User: The target is a FAM136A-like protein from Veneridae: MEEISDRVQKATTKIFTELDRDLIRQMQGDMHRCSAKCCDVKTSGLDDVQRCVENCSIPLTQAQNFMQQEVENFQDRLNRCAKDCQDKLRDNLPSTPAESQMVQFRKELESCVSSCADDHIRKLPDLAKRLKSNISSMK

The starting antibody Fv, numbered sequentially along each chain (H: marks heavy, L: light, and target residues have no prefix), is: VH: EVQLVESGGGLVKPGGSLRLSCAASGYLFLFFRMHWVRQAPGKGLEWIGYIYPFQATPHYNEKFKTRFTISVDKAKNSAYLQMNSLRAEDTAVYYCTRLRLSHKRFDYWGQGTLVTVSS VL: DIQMTQSPSSLSASVGDRVTITCRASEDIYKALAWYQQKPGKVPKLLIYDASTLHTGVPSRFSGTGSGTDYTLTISSLQPEDVATYFCQQAYSLPFTFGQGTKLEIK

This is the structural model for those sequences.
């Protein structure tokens, strides 16, 4: 189970590291350049400058929120798949399972959950494409 | 299953420092904001701030940002709260908690770690 | 900062009673309100989010309603295990803020 969890985390980290390099880091730079321009306006009051700076962060904040929401959705789908494995295999156990049946159950469960992970990892390129497309429209 | 385990609380003198840890397991730690919330004995809850572990970007309640620092160790799936210049009013149970951004809610809390600031 | 004011600060009721706790925000929070239960010596547990949505595993005797600045938690038939302090929390804007709490006891 821990090996399966590590595989999923490594695969998701790869996608998000590429997204940071290709898009998010530039958006962060854009936010800072925007904030610097806010500070250049000598005729603005103190509150107006603060409001200007806060507005510069909106695109990056929206992108970060979208990224977390998509990870939440991904985690939920993976958890549902793993729970379906558990429910399906539990339905095949007798009410008083022998130890050999429990050993087999745990083995089959790990195999089923591993297949859930692999299936969802294969969908990560589509998730990455959707993240990049939607976040690009937030600039 | 999601687990959050705080540690590092204890007795410290006023003006001292303490570092709290929050070890996370059972979910994609890097991609969920991790929040710190405290509760003084017999009092309500007070939000301290959060960190987004993937970019290691902290955000603070203005009340704390000069004395408290939030950080993360990605390899250990752990968040930290560094508390400096501690005062008696910082005596509290400190919780780490996970925010679900879909419908903004704190769905999992650690057991808390007690910090006592006293002479 | 959005201030959250709970009422009453404490409450004593009998098993089977209908219990109502109110929470008022200092400005509109657009139903971004959560309710937490904290039993003595325990950590807070989420009961309700989005003002009225029951968190998974929470008994159906708990319900929430409200909009704008005024929100209500209701326990339709009080049980002995409901002895706790109840907190509201606005989740609309940072810093997130909590009500002072309502301590609920059984007579």
């Amino acid at each position: 189970m821990e090996e399966i969890s590590d595989r999923v985390q490594k695969a998701t980290t790869k996608i998000f590291t590429e997204l940071d390099r290709d898009l998010i880091r530039q958006m962060q730079g854009d936010m800072h350049r925007c904030s610097a321009k806010c500070c250049d306006v000598k005729t603005s009051g103190l509150d107006d400058v603060q409001r200007c700076v806060e507005n510069c962060s909106i695109p990056l904040t929206q992108a970060q929120n979208f990224m977390q929401q998509e990870v939440e959705n991904f985690q939920d789908r993976l958890n549902r798949c793993a729970k379906d494995c558990q429910d399906k295999l539990r339905d095949n156990l007798p009410s008083t399972p022998a130890e050999s049946q429990m050993v087999q159950f745990r083995k089959e469960l790990e195999s089923c959950v591993s297949s859930c992970a692999d299936d969802h990892i294969r969908k990560l390129p589509d998730l990455a494409k959707r993240l990049k497309s939607n976040i690009s429209s937030m600039k | 299953e999601v687990q959050l385990v705080e540690s590092g609380g204890g007795l410290v003198k006023p003006g001292g420092s303490l570092r709290l840890s929050c070890a996370a397991s059972g979910y994609l730690f890097l991609f969920f904001r991790m929040h710190w919330v405290r509760q003084a004995p017999g009092k309500g809850l007070e939000w301290i701030g959060y960190i987004y572990p993937f970019q290691a970007t902290p955000h603070y309640n203005e009340k704390f940002k000069t004395r408290f620092t939030i950080s993360v160790d990605k390899a250990k799936n752990s968040a930290y709260l560094q508390m400096n210049s501690l005062r008696a009013e910082d005596t509290a149970v400190y919780y780490c908690t996970r925010l679900r951004l879909s419908h903004k809610r704190f769905d999992y809390w650690g057991q808390g770690t007690l910090v006592t600031v006293s002479s | 900062d959005i201030q959250m004011t709970q009422s009453p600060s404490s409450l004593s009721a009998s098993v089977g009673d209908r219990v109502t706790i109110t929470c008022r925000a200092s400005e509109d929070i657009y139903k971004a309100l959560a309710w937490y239960q904290q039993k003595p010596g325990k950590v807070p547990k989420l009961l309700i989010y989005d003002a009225s949505t029951l968190h998974t595993g929470v008994p159906s005797r708990f319900s929430g309603t409200g909009s704008g600045t005024d929100y209500t938690l209701t326990i339709s038939s009080l049980q002995p295990e409901d002895v706790a302090t109840y907190f509201c929390q606005q989740a609309y804007s940072l810093p997130f803020t909590f009500g002072q709490g309502t301590k609920l006891e059984i007579k």

All structures and effects here come from a predictive model, and real binding may differ.

Good or bad for binding: Y to Q at position H:27 with R to H at position H:100?

Reply: Very bad, as predicted. H:Y27 only grazes Q9 and Q75, but H:R100 in CDR-H3 forms salt bridges with E72 and D76. Shorter, mostly neutral histidine probably cannot replace them, though the variant's pose is too uncertain to tell. The starting design remains the template, the best so far.

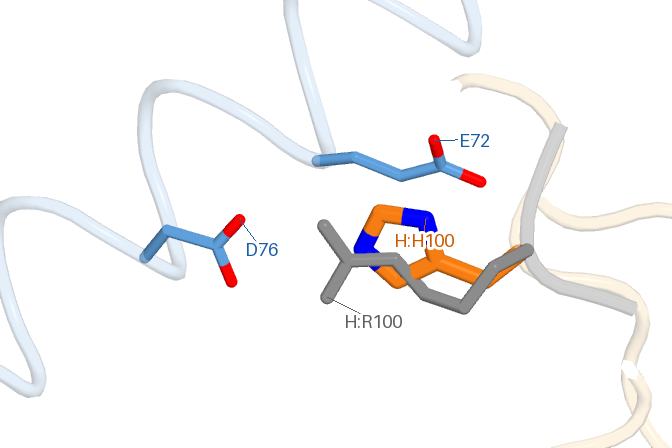
R to H at position H:100 beside E72 and D76, with the old side chain gray, the new one orange and target residues blue. Each close-up shows one of several predicted models, with close polar atoms joined by dashes; the text goes by what most predictions agree on, which may be fewer bonds.

User: Is Y to W at position H:52 a gain or a loss?

Reply: A predicted gain. This CDR-H2 tyrosine hardly reaches M67, whereas tryptophan packs against both Q64 and M67. Its broader ring likely covers more of the helix surface. This variant becomes the template.

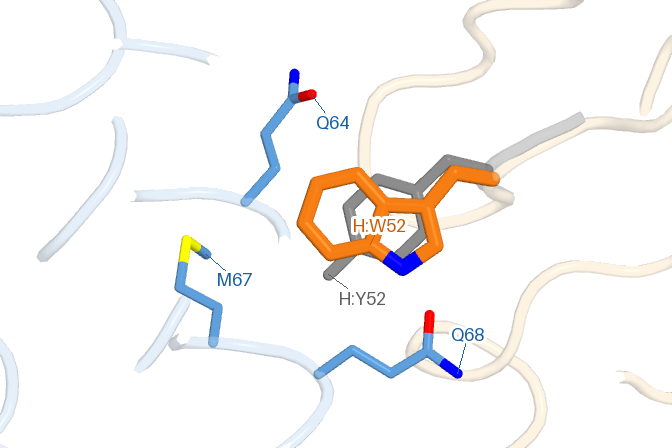
Y to W at position H:52, near Q64, M67 and Q68.

User: Do F to H at position H:32 and L to S at position H:99 improve binding?

Reply: No, predicted binding is far worse. In the template, H:F32 rests against E72 and H:L99 makes a backbone hydrogen bond to Q68. Both replacements are more polar and might destabilize these loops, but no reliable pose emerges to test that.

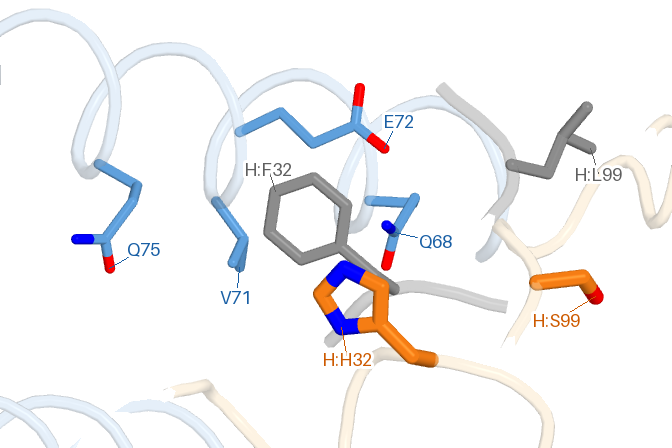
F to H at position H:32 and L to S at position H:99, near Q68, V71, E72 and Q75.

User: Could W to S at position H:52 give a tighter hold?

Reply: No, the modelled hold is much looser. Serine keeps no stable contact, apparently being too short to reach Q64 and M67. In CDR-H1, H:L28 also loses F74 and H:L30 loses T13.

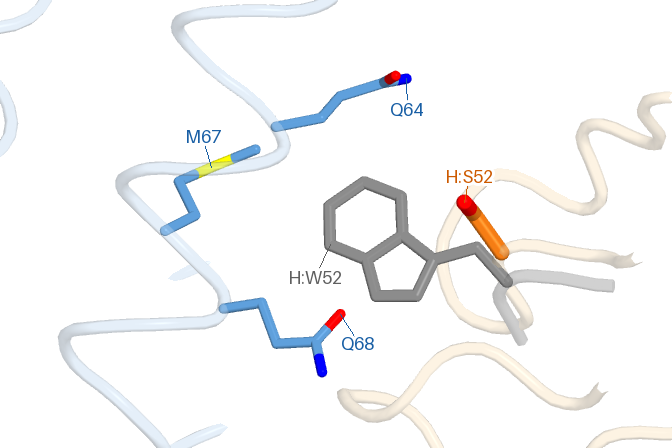
W to S at position H:52, near Q64, M67 and Q68.

User: Might R to Y at position H:33 bind more poorly?

Reply: Yes, poorer binding is expected. This CDR-H1 arginine hydrogen-bonds to N65 and Q68. Tyrosine keeps the N65 bond and meets Q68 through packing and a backbone hydrogen bond, so the contacts do not explain the drop.

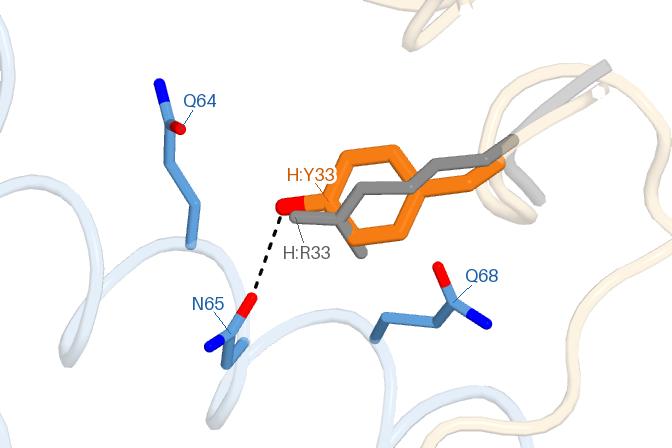
R to Y at position H:33, near Q64, N65 and Q68.

User: Is the variant with F to Q at position H:54 stronger than the template?

Reply: No, it is predicted to be weaker. The CDR-H2 phenylalanine packs against F16, D20 and M67, while glutamine offers a hydrogen bond to D20, probably a poor trade for nonpolar contact. CDR-H1 contacts also rearrange, with H:L28 leaving Q9 and F74 for F16.

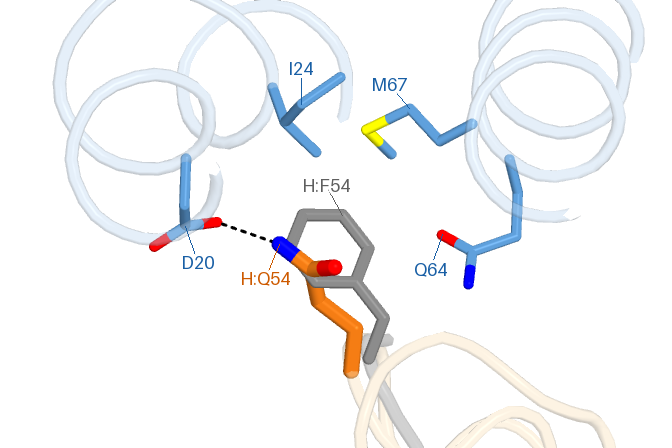
F to Q at position H:54, near D20, I24, Q64 and M67, with the old binder overlaid on the new pose.

User: Good or bad: L to S at position H:28 with W to N at position H:52?

Reply: Very bad, by prediction. H:L28 nestles among V8, Q9, V71, F74 and Q75, but serine only brushes T12 and Q75. Asparagine scarcely reaches Q64 and loses M67. Two hydrophobic anchors shrink at once, so their shares of the loss are unclear.

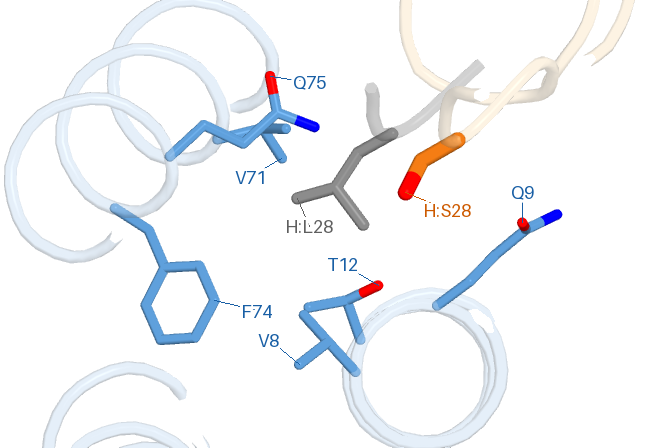
L to S at position H:28, near V8, Q9, T12, V71, F74 and Q75.

User: Is Y to S at position H:27 with R to E at position H:100 a gain or a loss?

Reply: A predicted loss. Serine grazes Q9 and Q75 just as tyrosine does. Glutamate gives up the salt bridges to E72 and D76 and puts negative charge beside E72. Repulsion is the likelier cause, though the mutations come together and H:L28 also loses F74 and its backbone bond to Q75.

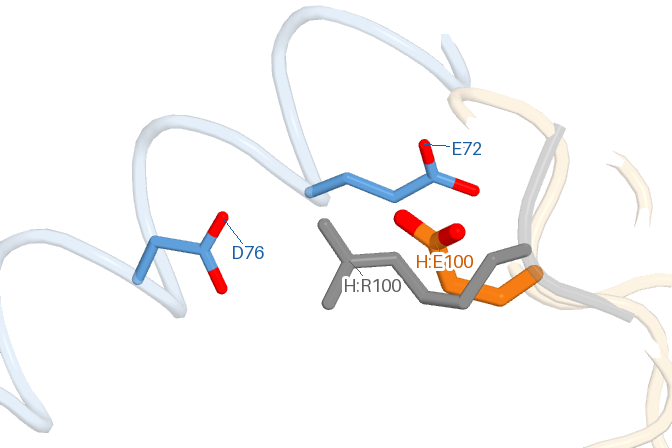
R to E at position H:100, beside E72 and D76.

User: Does R to Q at position H:33 make it bind better?

Reply: Yes, predicted binding goes up. Glutamine keeps the hydrogen bond to N65, the Q68 bond becomes a backbone one, and H:F32 now packs on Q68. Tyrosine makes similar bonds yet fares worse, so a compact, neutral amide may simply fit these target amides better. This variant is the new template.

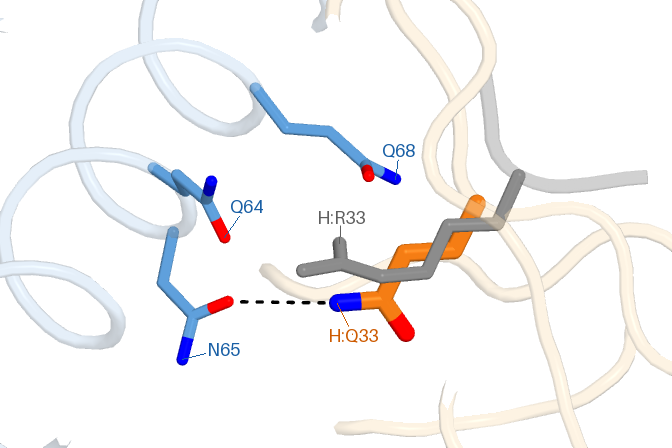
R to Q at position H:33, near Q64, N65 and Q68.

User: Could F to G at position H:54 tighten the hold?

Reply: No, a looser hold is expected. Phenylalanine packs on F16, which glycine, lacking a side chain, hardly touches. H:W52 also loses M67. H:L30 picks up F16, but that seems not to compensate.

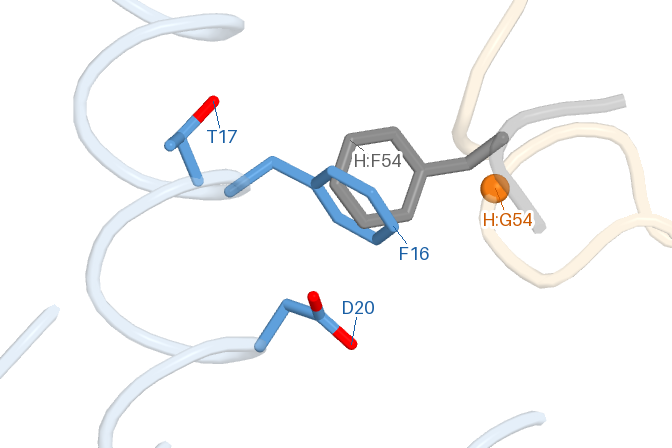
F to G at position H:54, near F16, T17 and D20.

User: Might F to Q at position H:31 with F to W at position H:54 bind more poorly?

Reply: Yes, poorer binding is predicted. H:F31 in CDR-H1 spans T12, T13, F16 and V71, and glutamine retains only the last two. Tryptophan keeps F16 and adds T17 and D20, hydrogen-bonding to the latter, but H:L28 loses V71 and F74. Weakened CDR-H1 packing may outweigh those additions, though either mutation could be responsible.

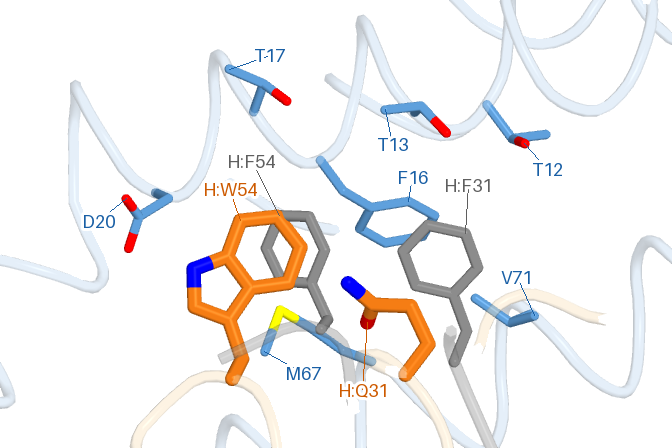
F to Q at position H:31 and F to W at position H:54, near T12, T13, F16, T17, D20, M67 and V71.

User: Is the variant with F to Q at position H:54 and L to T at position H:99 stronger than the template?

Reply: No, far weaker in the prediction. The template's H:F54 packs on F16, and H:L99 has its backbone bond to Q68. The new pose is too doubtful to read. Glutamine alone is unfavorable in an earlier template, and threonine may add to that.

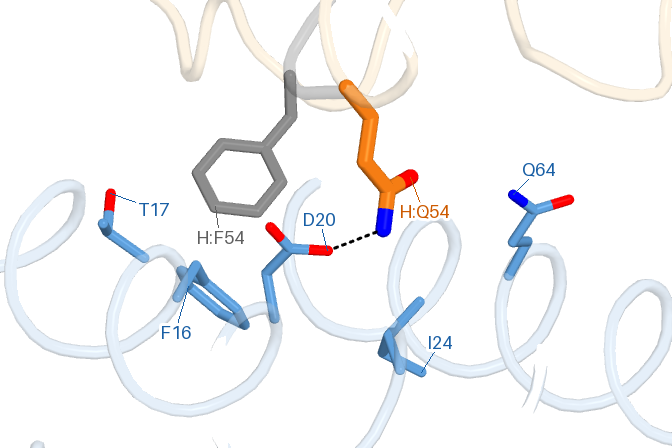
F to Q at position H:54, near F16, T17, D20, I24 and Q64.

User: Good or bad: L to F at position H:99 with L to V at position H:101?

Reply: Good, according to the model. In CDR-H3, H:F99 preserves the backbone bond to Q68. H:V101 keeps leucine's packing on N65 and Q68 and its backbone bond to E72, and adds Q69. H:F32 trades Q68 for Q75. The loop may sit more snugly, though neither mutation can be credited alone. Both enter the template.

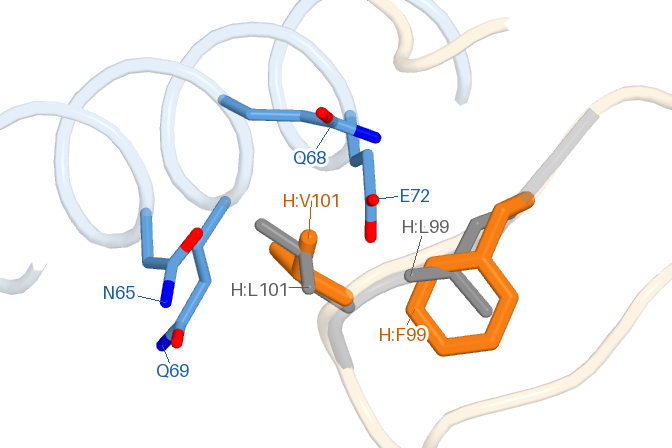
L to F at position H:99 and L to V at position H:101, near N65, Q68, Q69 and E72.

User: Is W to S at position H:52 with V to G at position H:101 a gain or a loss?

Reply: A large predicted loss. Serine again gives up Q64 and M67. Glycine keeps the backbone bond to E72 but sheds the packing on N65, Q68 and Q69, and H:Q33 loses its bonds to N65 and Q68. Serine alone is very costly in an earlier template, so glycine's share is uncertain.

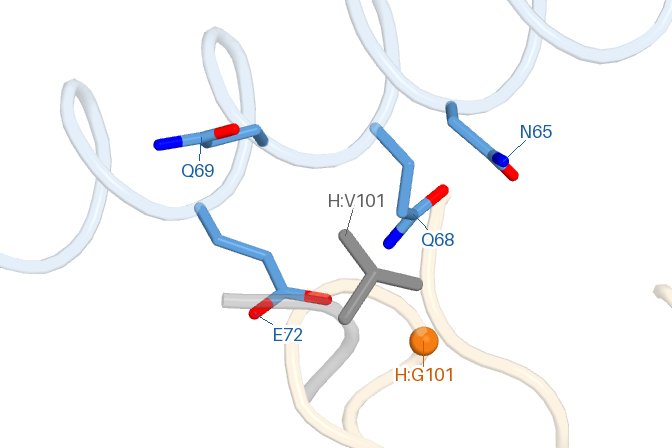
V to G at position H:101, near N65, Q68, Q69 and E72.

User: Which design is best overall, and what does this target want?

Reply: The best carries H:Q33, H:W52, H:F99 and H:V101. It has a confidently modelled interface and is predicted to bind far better than the start: VH: EVQLVESGGGLVKPGGSLRLSCAASGYLFLFFQMHWVRQAPGKGLEWIGYIWPFQATPHYNEKFKTRFTISVDKAKNSAYLQMNSLRAEDTAVYYCTRFRVSHKRFDYWGQGTLVTVSS VL: DIQMTQSPSSLSASVGDRVTITCRASEDIYKALAWYQQKPGKVPKLLIYDASTLHTGVPSRFSGTGSGTDYTLTISSLQPEDVATYFCQQAYSLPFTFGQGTKLEIK

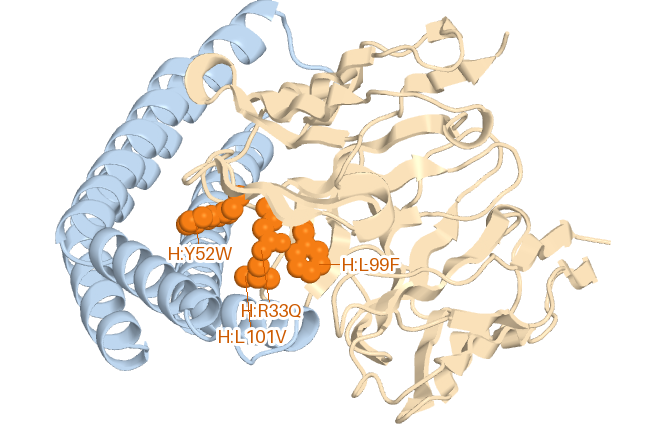
The final complex, with the target pale blue, the binder pale orange and side chains that differ from the start as orange spheres.

The predictions favor hydrophobic heavy-chain residues lying across the target's helices: H:L28 among V8, V71 and F74, H:F31 on T12, F16 and V71, H:F32 on E72 and Q75, H:W52 on Q64 and M67, and H:F54 on F16. The amide-rich stretch suits neutral partners, with H:Q33 bonding to N65 and Q68 and H:Q55 to Q64. In CDR-H3, they favor H:F99 and H:V101 as a pair, positive H:R100 facing E72 and D76, and H:S102 hydrogen-bonding to E72.

They disfavor small or polar replacements at H:52 and H:54, and tyrosine at H:33. Paired mutations also suggest avoiding polar residues at H:28, H:31, H:32 and H:99, and removing or reversing the charge at H:100.